Maturing an antibody against a loop-rich site on a CAP domain

The target is a CAP domain-containing protein from the bacterium Sporomusa, and the binder is an antibody variable fragment with one heavy and one light chain. The site is mostly an exposed loop, which poses a chemical problem: it offers aromatic rings and a proline to cover, backbone groups that need hydrogen-bonding partners, and opposite charges close together. A binder must satisfy all three at once. Structures and effects alike are computed here, and no experiment has confirmed them.

Target sequence: MNKDRADNGLTALKSNVQLTKLAEDYAQDMIKRGYFSHYNPEGLSPFQRMNNAGITYKTAGENLAINTSVAAAEKAFMNSSGHRANILNSTYTDVGVGVVRSPGGSVYVVQEFISK
Starting design, heavy and light chains: VH: DVQLQESGPSLVKPSQTLSLTCSVTGDSVSRYLRSWIRKFPGNRLEYMGYVNSRGNTGYNPSLKSRISITRDTSKNQYYLDLNSVTTEDTATYYCANSFLDYWGQGTLVTVSA VL: DIVLTQSPATLSVTPGNSVSLSCRASQSVDFFLHWYQQKSHESPRLLIKYIFQRVSGIPSRFRGRGRGTRFRLSINSVETEDFGMYFCQQSEERLYTFGGGTKLEIK

Folding the sequences together gives this model.
């Protein structure tokens, strides 16, 4: 992620403990409750979930992937214009990454981005 | 497990409001996003809209001026109101959960003079 | 809005033969493509979620594949209980849309 930003002339995103916890919890929830979506079964968006966690921000974004490995997920993110736009957004300052392997062997990857 | 049950009139006259109830059993109605879907006589399915756990709604643009989805947590129900119906609103109406993995049995509503 | 186009509209098959149903999206829906079966007088039943994941209790003769904008549902060795309507549905956007359906009928 930050290597891709450096390759594009962008400053590194700061790892954020609250966002990492949020991302890990969401990856675990998607596995536990058997869904894959930006919206949980409650119908809450990434923004609403961040607000519920007490995270403050000016702007925010989220990337989601299921893949065989973290490396494969990152490659897939960069090959998707929407996911790539989040990774390369110059206004974002902080990121949290959640990586959780499901019992079936798939890796769920969640990236949460904010600007302060 | 959650059960969803539709109820309401089977016949509604044109220009009236179609009002349906979904009764939720085994869960709080406000816990999850709740949906309404309908199937027309020609076997076409249409997602009508939702109400989420915070009470926010989203409606199919083709219905946005006519549709209202509300809920009553004390009765554990959520509702569909469709205003100014025409014969083209004749369909089987279903309530469902957020990912459409649980559906009610459906209720046929005929709009006829 | 994301439009899902299913083809063919009707597919006639002799039990024991295999079929493949098509769903095309007007824009990428990533992994957010699902398949439903609806028999006469029944509620729709989710068969396959996220392109290829069979729901518990769904026979292995049902298989999904595809990516991006092009998806297929295969039914190997069709059984008499499989006749009915099949719909694809996208959940890439919160306001879901369905395909127009494919009727699977006995030849």

Residues are numbered sequentially along each chain shown, not by an antibody scheme. In the starting model, the heavy chain covers target residues P41 to L44 and reaches Y35, S37 and N40 through F99. The light chain covers target Y35 and F36, with R94 against Y39. Each variant below is built on the best design so far, which at first is the starting design.

1. The first variant carries heavy N to H at position 52 and heavy S to N at position 53, both in CDR-H2. Its predicted affinity stands far below that of the best design so far, which is kept. Originally, the N52 side chain hydrogen-bonds to the backbone of target G43, and S53 bonds to E42 through both its backbone and its side chain. The new model gives no reliable placement, so no new contacts can be read. Both replacements are larger, and may crowd a close fit; the pair cannot be separated.

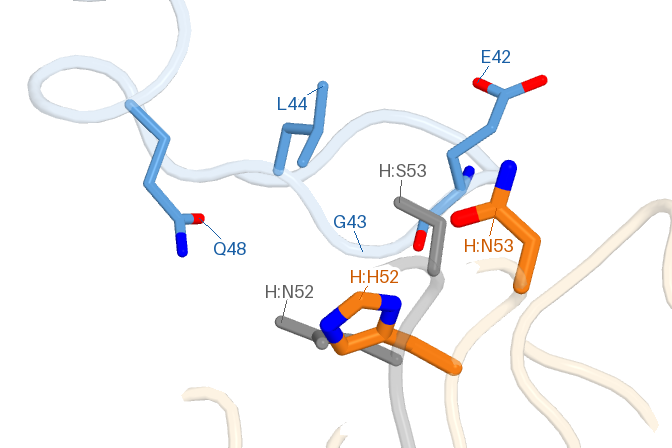
Heavy N52H and S53N near target E42, G43, L44 and Q48, with old side chains gray, new ones orange and target residues blue. In every panel, a dashed line is a polar contact in that particular model; only those that persist from model to model count as bonds in the text.

2. Next come heavy Y to M at position 32 (CDR-H1) and heavy N to G at position 56 (CDR-H2). Engineered into the best design so far, the two mutations are predicted to loosen binding greatly, and they are dropped. Y32 had covered target P41 and E42, while N56 had hydrogen-bonded to Q48. Methionine is not aromatic and glycine has no side chain to bond with, so either loss could contribute. The binding pose is too uncertain to say which matters more.

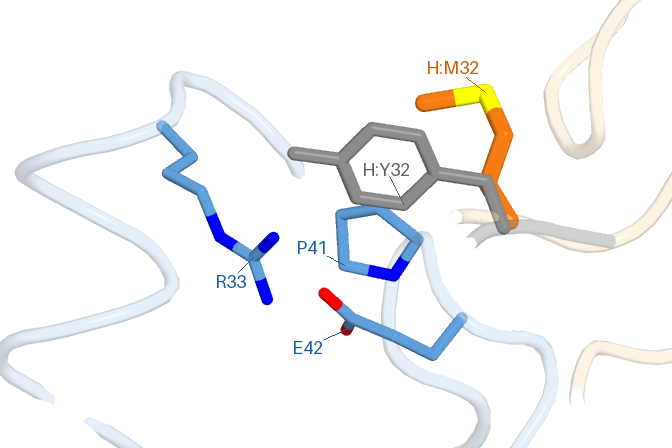
Heavy Y32M near target R33, P41 and E42.

3. This variant has light F to Y at position 31, in CDR-L1. The interface is plausibly as stable as before, and the best design so far does not change. The ring still covers target F36, and the model adds a hydrogen bond to the backbone of I66. An added bond need not bring a gain: the cost of taking a polar hydroxyl out of water may offset it.

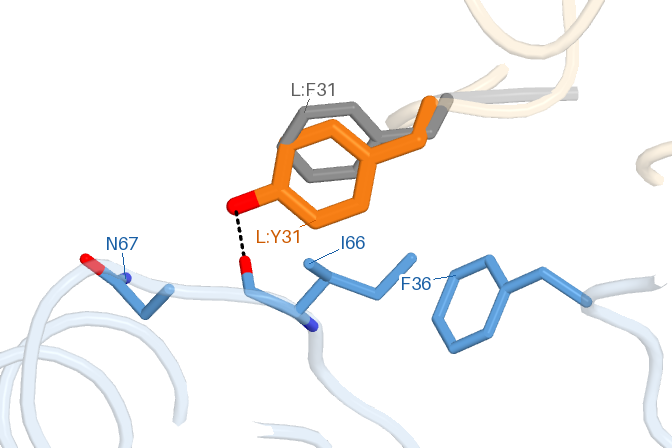
Light F31Y near target F36, I66 and N67.

4. Here the mutation is heavy F to W at position 99, in CDR-H3. Modeling suggests that the binder loses a great deal of affinity, so F99 stays. That phenylalanine touches target Y35, S37, N40 and P41, more target residues than any other side chain in the starting interface. Tryptophan is also aromatic but bulkier, and probably too large for this spot. The model finds no dependable arrangement for it.

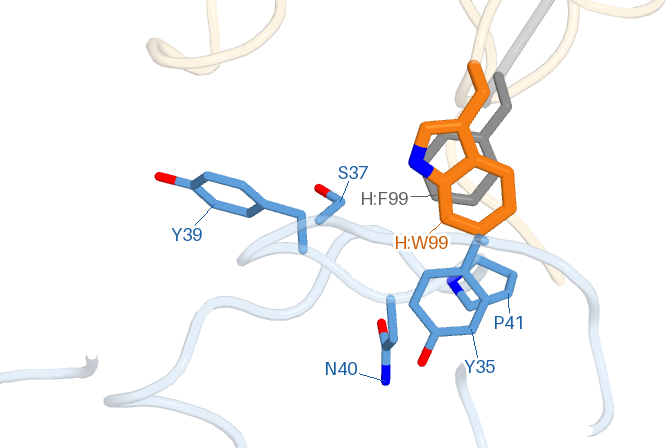
Heavy F99W near target Y35, S37, Y39, N40 and P41.

5. Heavy S to G at position 98 (CDR-H3) is paired with light K to S at position 49 (framework). Predicted affinity falls far below that of the best design so far, which carries on unaltered. S98 had hydrogen-bonded to the backbone of target P41, and K49 to the backbone of G34. Glycine removes one of these side chains, and serine is too short to replace lysine's reach. With both changed and the pose unclear, the blame cannot be divided.

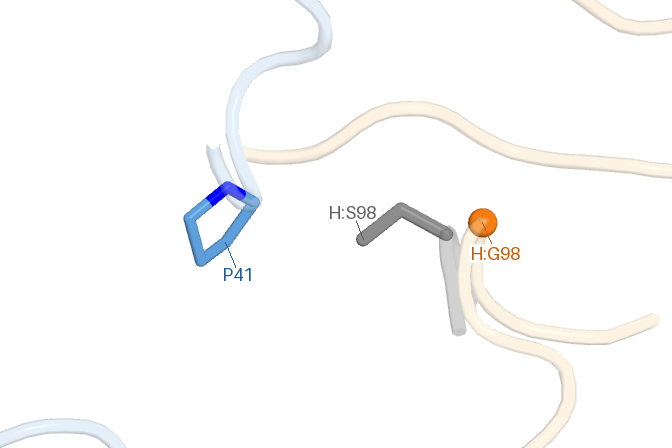
Heavy S98G near target P41.

6. Heavy N to R at position 52 tests one CDR-H2 position alone. Engineered into the best design so far, this mutation is predicted to loosen binding greatly, and it is not kept. Asparagine had both touched target G43 and hydrogen-bonded to its backbone. Arginine can also hydrogen-bond, but it is much longer and charged, so it may not fit where the compact side chain did. The model no longer settles on a pose.

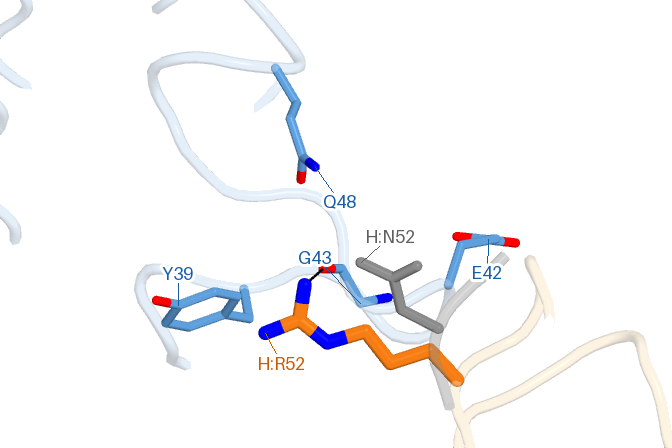
Heavy N52R near target Y39, E42, G43 and Q48.

7. Now heavy L to P at position 33, in CDR-H1. The interface is plausibly far less stable, and leucine remains. L33 pairs backbone to backbone with target P41, and its side chain rests on G43. Proline lacks a backbone N–H and restricts the chain's shape, so it may upset this stretch of loop. The lost pose leaves that as an inference.

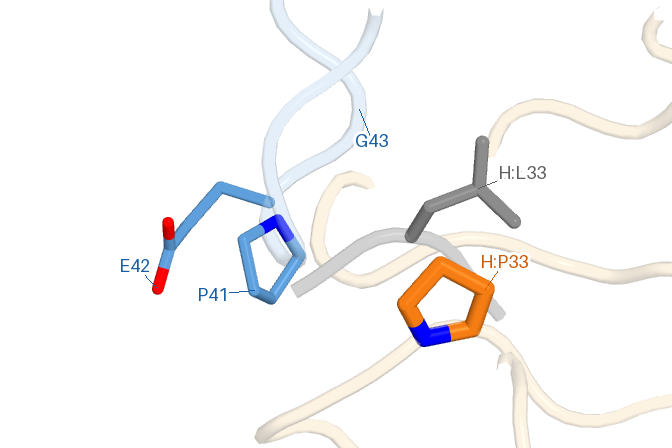
Heavy L33P near target P41, E42 and G43.

8. The mutation is light F to N at position 32, in CDR-L1. Modeling suggests that the binder gains affinity, and this variant becomes the best design so far. Oddly, the direct contact shrinks: F32 had covered target F36, while N32 makes only slight contact with it. Elsewhere, light R94 gains a hydrogen bond to target Y39. Asparagine is smaller and more polar, which may suit a partly exposed spot, but the contacts do not fully explain the gain.

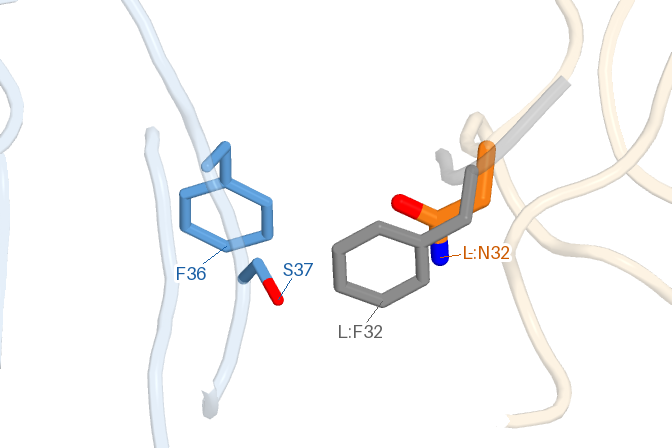
Light F32N near target F36 and S37.

9. With N32 in place, heavy S to F at position 53 is tried in CDR-H2. Predicted affinity stands far below that of the best design so far, which keeps its serine. S53 sits against target E42 and bonds to it through both backbone and side chain. Phenylalanine is large and cannot make the side-chain hydrogen bond, so it probably loses one contact and crowds the others. The model offers no trustworthy pose to check this.

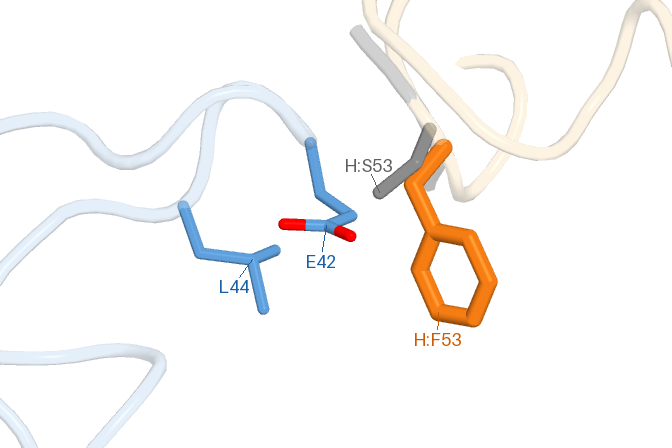
Heavy S53F near target E42 and L44.

10. Light Y to V at position 50, in CDR-L2, comes next. Engineered into the best design so far, it is predicted to loosen binding, and it is rejected. Y50 covers target Y35 and F36 and hydrogen-bonds to the backbone of F36; V50 touches only F36. Light D30 gains a hydrogen bond to target H83 and light F31 reaches A65, but R94 loses its bond to Y39. The smaller side chain, without ring or hydroxyl, likely gives up more than the new contacts return.

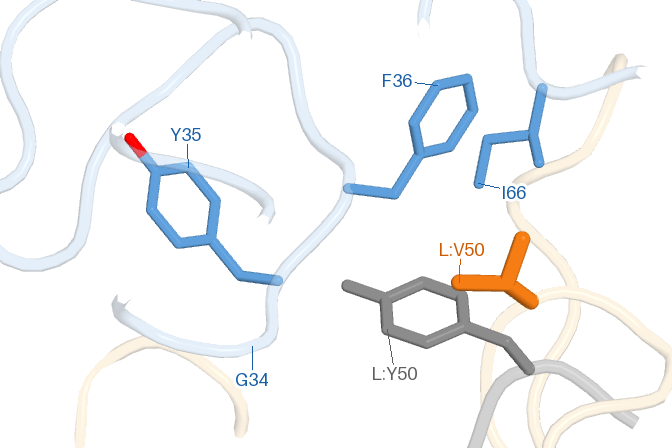
Light Y50V near target G34, Y35, F36 and I66.

11. Two mutations arrive together: heavy R to Q at position 54 (CDR-H2) and light F to L at position 31 (CDR-L1). The interface is plausibly more stable, and the pair is carried forward. Q54 still covers target L44 and adds a hydrogen bond to Q48. L31 keeps its contact with F36 and also reaches I66. The R94 bond to Y39 disappears, while heavy R31 no longer sits close to the like-charged target R33. An uncharged side chain at 54 and a flexible aliphatic one at 31 may both suit their surroundings, but neither was tested alone.

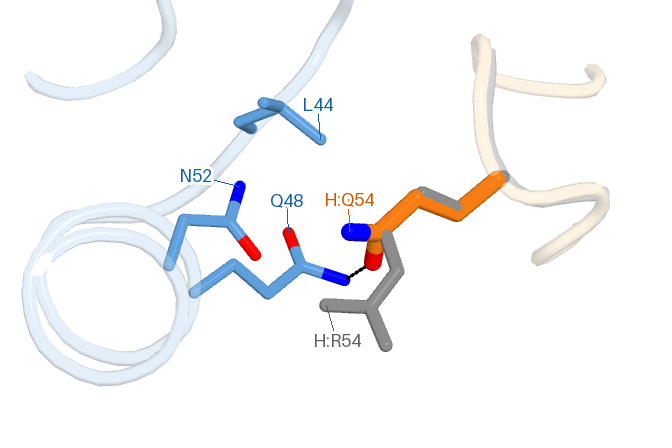
Heavy R54Q near target L44, Q48 and N52.

12. Heavy S to P at position 98 returns to CDR-H3. Modeling suggests that the binder gains affinity, and the variant becomes the best design so far. S98's hydrogen bond to the backbone of target P41 is gone, though P98 still covers P41. Heavy R31 now forms a salt bridge with E42, while again lying near the like-charged R33. Proline's rigidity and nonpolar surface may compensate for the missing bond.

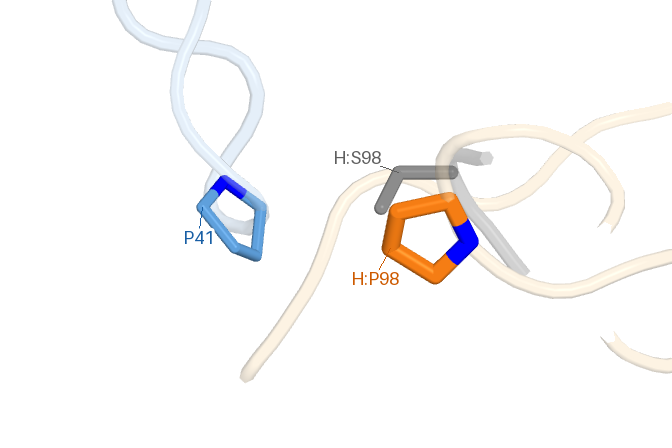
Heavy S98P near target P41.

13. Light Q to D at position 53, in CDR-L2, is tested on that design. Predicted affinity stands far below that of the best design so far, and glutamine is retained. Neither residue has a steady contact with the target. The mutation introduces a negative charge, but the contacts do not show why it should cost so much.

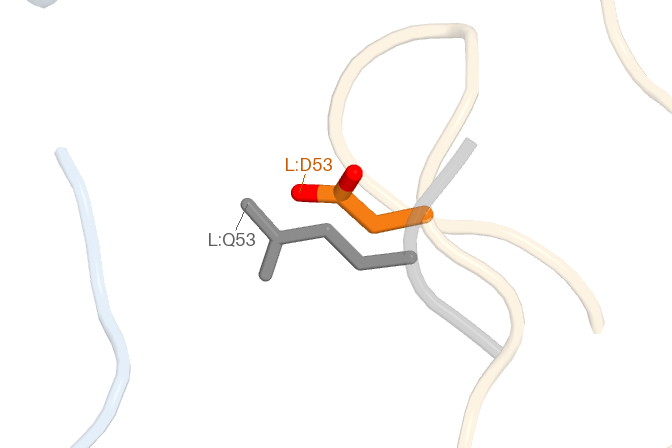
Light Q53D, with no target residue close enough to be drawn.

14. Light L to W at position 31 enlarges the CDR-L1 side chain. Engineered into the best design so far, the mutation is predicted to loosen binding, so leucine stays. L31 rests on target I66, whereas W31 scarcely reaches it. Tryptophan's bulk probably prevents it from settling as leucine does.

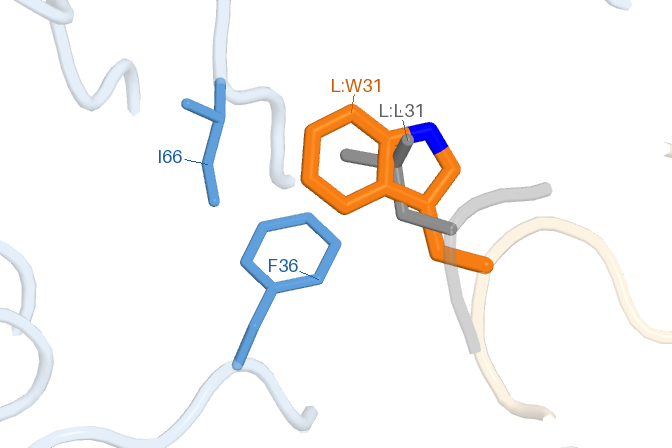
Light L31W near target F36 and I66.

15. This variant combines heavy Y to F at position 32 (CDR-H1) with light L to F at position 31 (CDR-L1). The interface is plausibly as stable as before, and the best design so far stands. Heavy F32 still covers target P41 and E42, so the ring seems to matter more than the hydroxyl. Light F31 touches both F36 and I66. The salt bridge between heavy R31 and E42 is lost without a net penalty, though the paired changes could be masking one another.

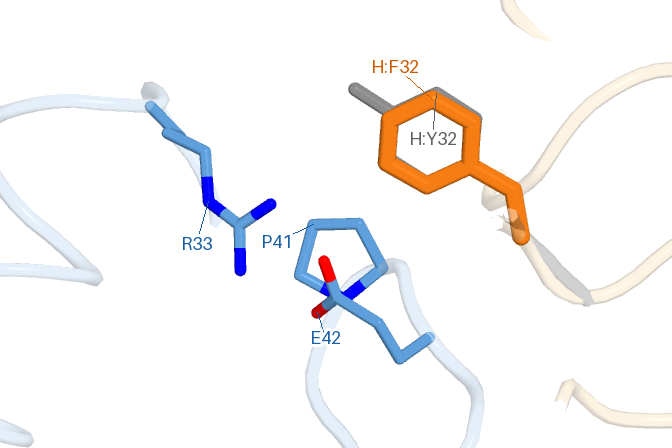
Heavy Y32F near target R33, P41 and E42.

16. Heavy Y to K at position 32 is joined by light K to R at position 49. Modeling suggests that the binder loses affinity, and neither mutation is adopted. K32 still touches target P41 but no longer E42, and the R31 salt bridge with E42 goes too. R49 keeps the hydrogen bond to the backbone of G34. Light L31 loses I66, and Y50 loses Y35. Swapping a ring for a charged chain near target R33 is a plausible cause, though the pair leaves this open.

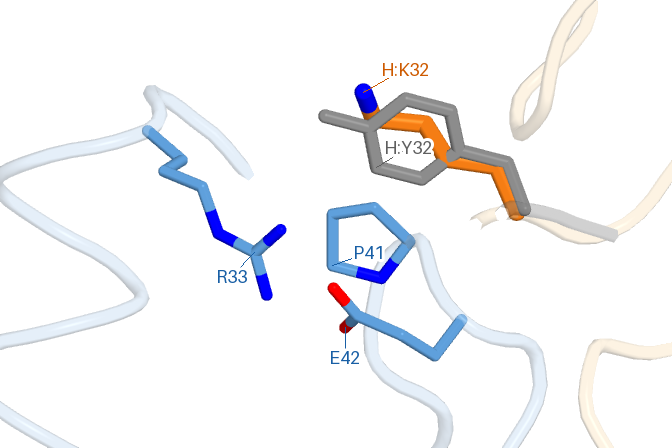
Heavy Y32K near target R33, P41 and E42.

17. Heavy L to K at position 33 (CDR-H1) accompanies heavy S to A at position 53 (CDR-H2). Predicted affinity stands far below that of the best design so far, which is unchanged. L33 had rested on target G43, and S53 had hydrogen-bonded to the backbone of E42 through its side chain. Lysine puts a charge where a nonpolar group sat, and alanine cannot make that side-chain bond. No firm pose emerges, so their shares remain unknown.

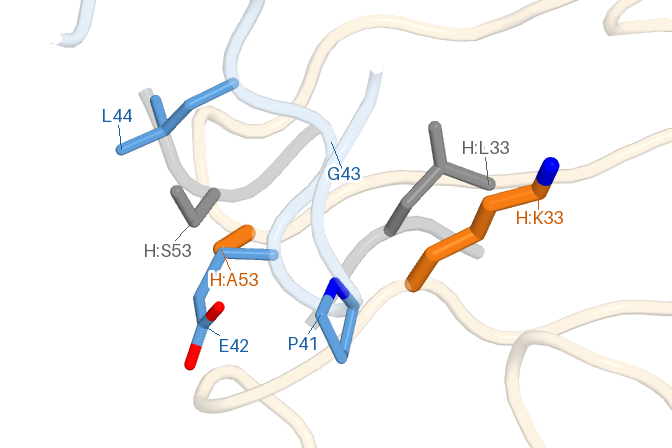
Heavy L33K and S53A near target P41, E42, G43 and L44.

The best design overall is the variant from paragraph 12, carrying light N32, heavy Q54, light L31 and heavy P98. Its predicted affinity is far above that of the starting design, although the modelled interface is only moderately confident.

Final design, heavy and light chains: VH: DVQLQESGPSLVKPSQTLSLTCSVTGDSVSRYLRSWIRKFPGNRLEYMGYVNSQGNTGYNPSLKSRISITRDTSKNQYYLDLNSVTTEDTATYYCANPFLDYWGQGTLVTVSA VL: DIVLTQSPATLSVTPGNSVSLSCRASQSVDLNLHWYQQKSHESPRLLIKYIFQRVSGIPSRFRGRGRGTRFRLSINSVETEDFGMYFCQQSEERLYTFGGGTKLEIK

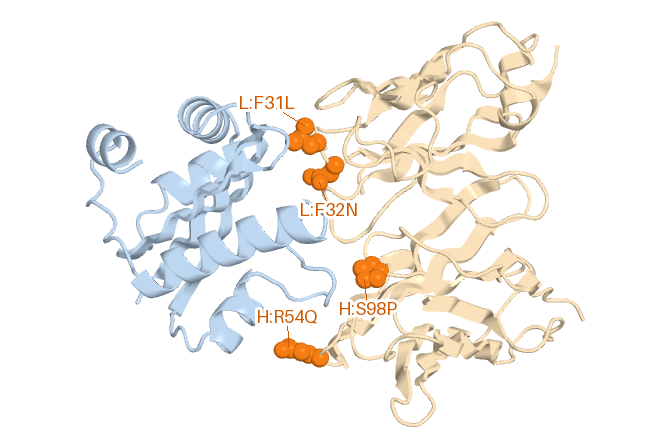
The whole final complex, with the target pale blue, the binder pale orange and the side chains that differ from the start as orange spheres.

What does this target want from a binder? The predictions favor a heavy chain that fits closely over P41 to L44. Position 52 wants a compact asparagine for the backbone of G43; arginine alone is heavily penalized. Position 53 wants a small serine bonding to E42; phenylalanine alone fails, while asparagine and alanine fail only in pairs. Position 33 favors leucine and disfavors proline, with lysine doubtful because it was tested in a pair. Position 99 wants phenylalanine, not the larger tryptophan. Position 98 accepts proline, while glycine did poorly alongside another change. At position 32, an aromatic ring looks safest, since both non-aromatic replacements came with losses, though never alone. Glutamine at 54 belongs to an improved pair, so its own value is unproven.

On the light chain, position 50 favors tyrosine over valine for covering Y35 and F36. Position 31 tolerates phenylalanine, tyrosine or leucine near F36 and I66, but not tryptophan. Position 32 favors asparagine over phenylalanine. A long, positively charged side chain at 49 can reach the backbone of G34, though its worth was never isolated. Aspartate at 53 is best avoided, even without a clear reason. Overall, the predictions favor preserving the snug heavy-chain contacts and making modest changes around them, rather than adding bulk.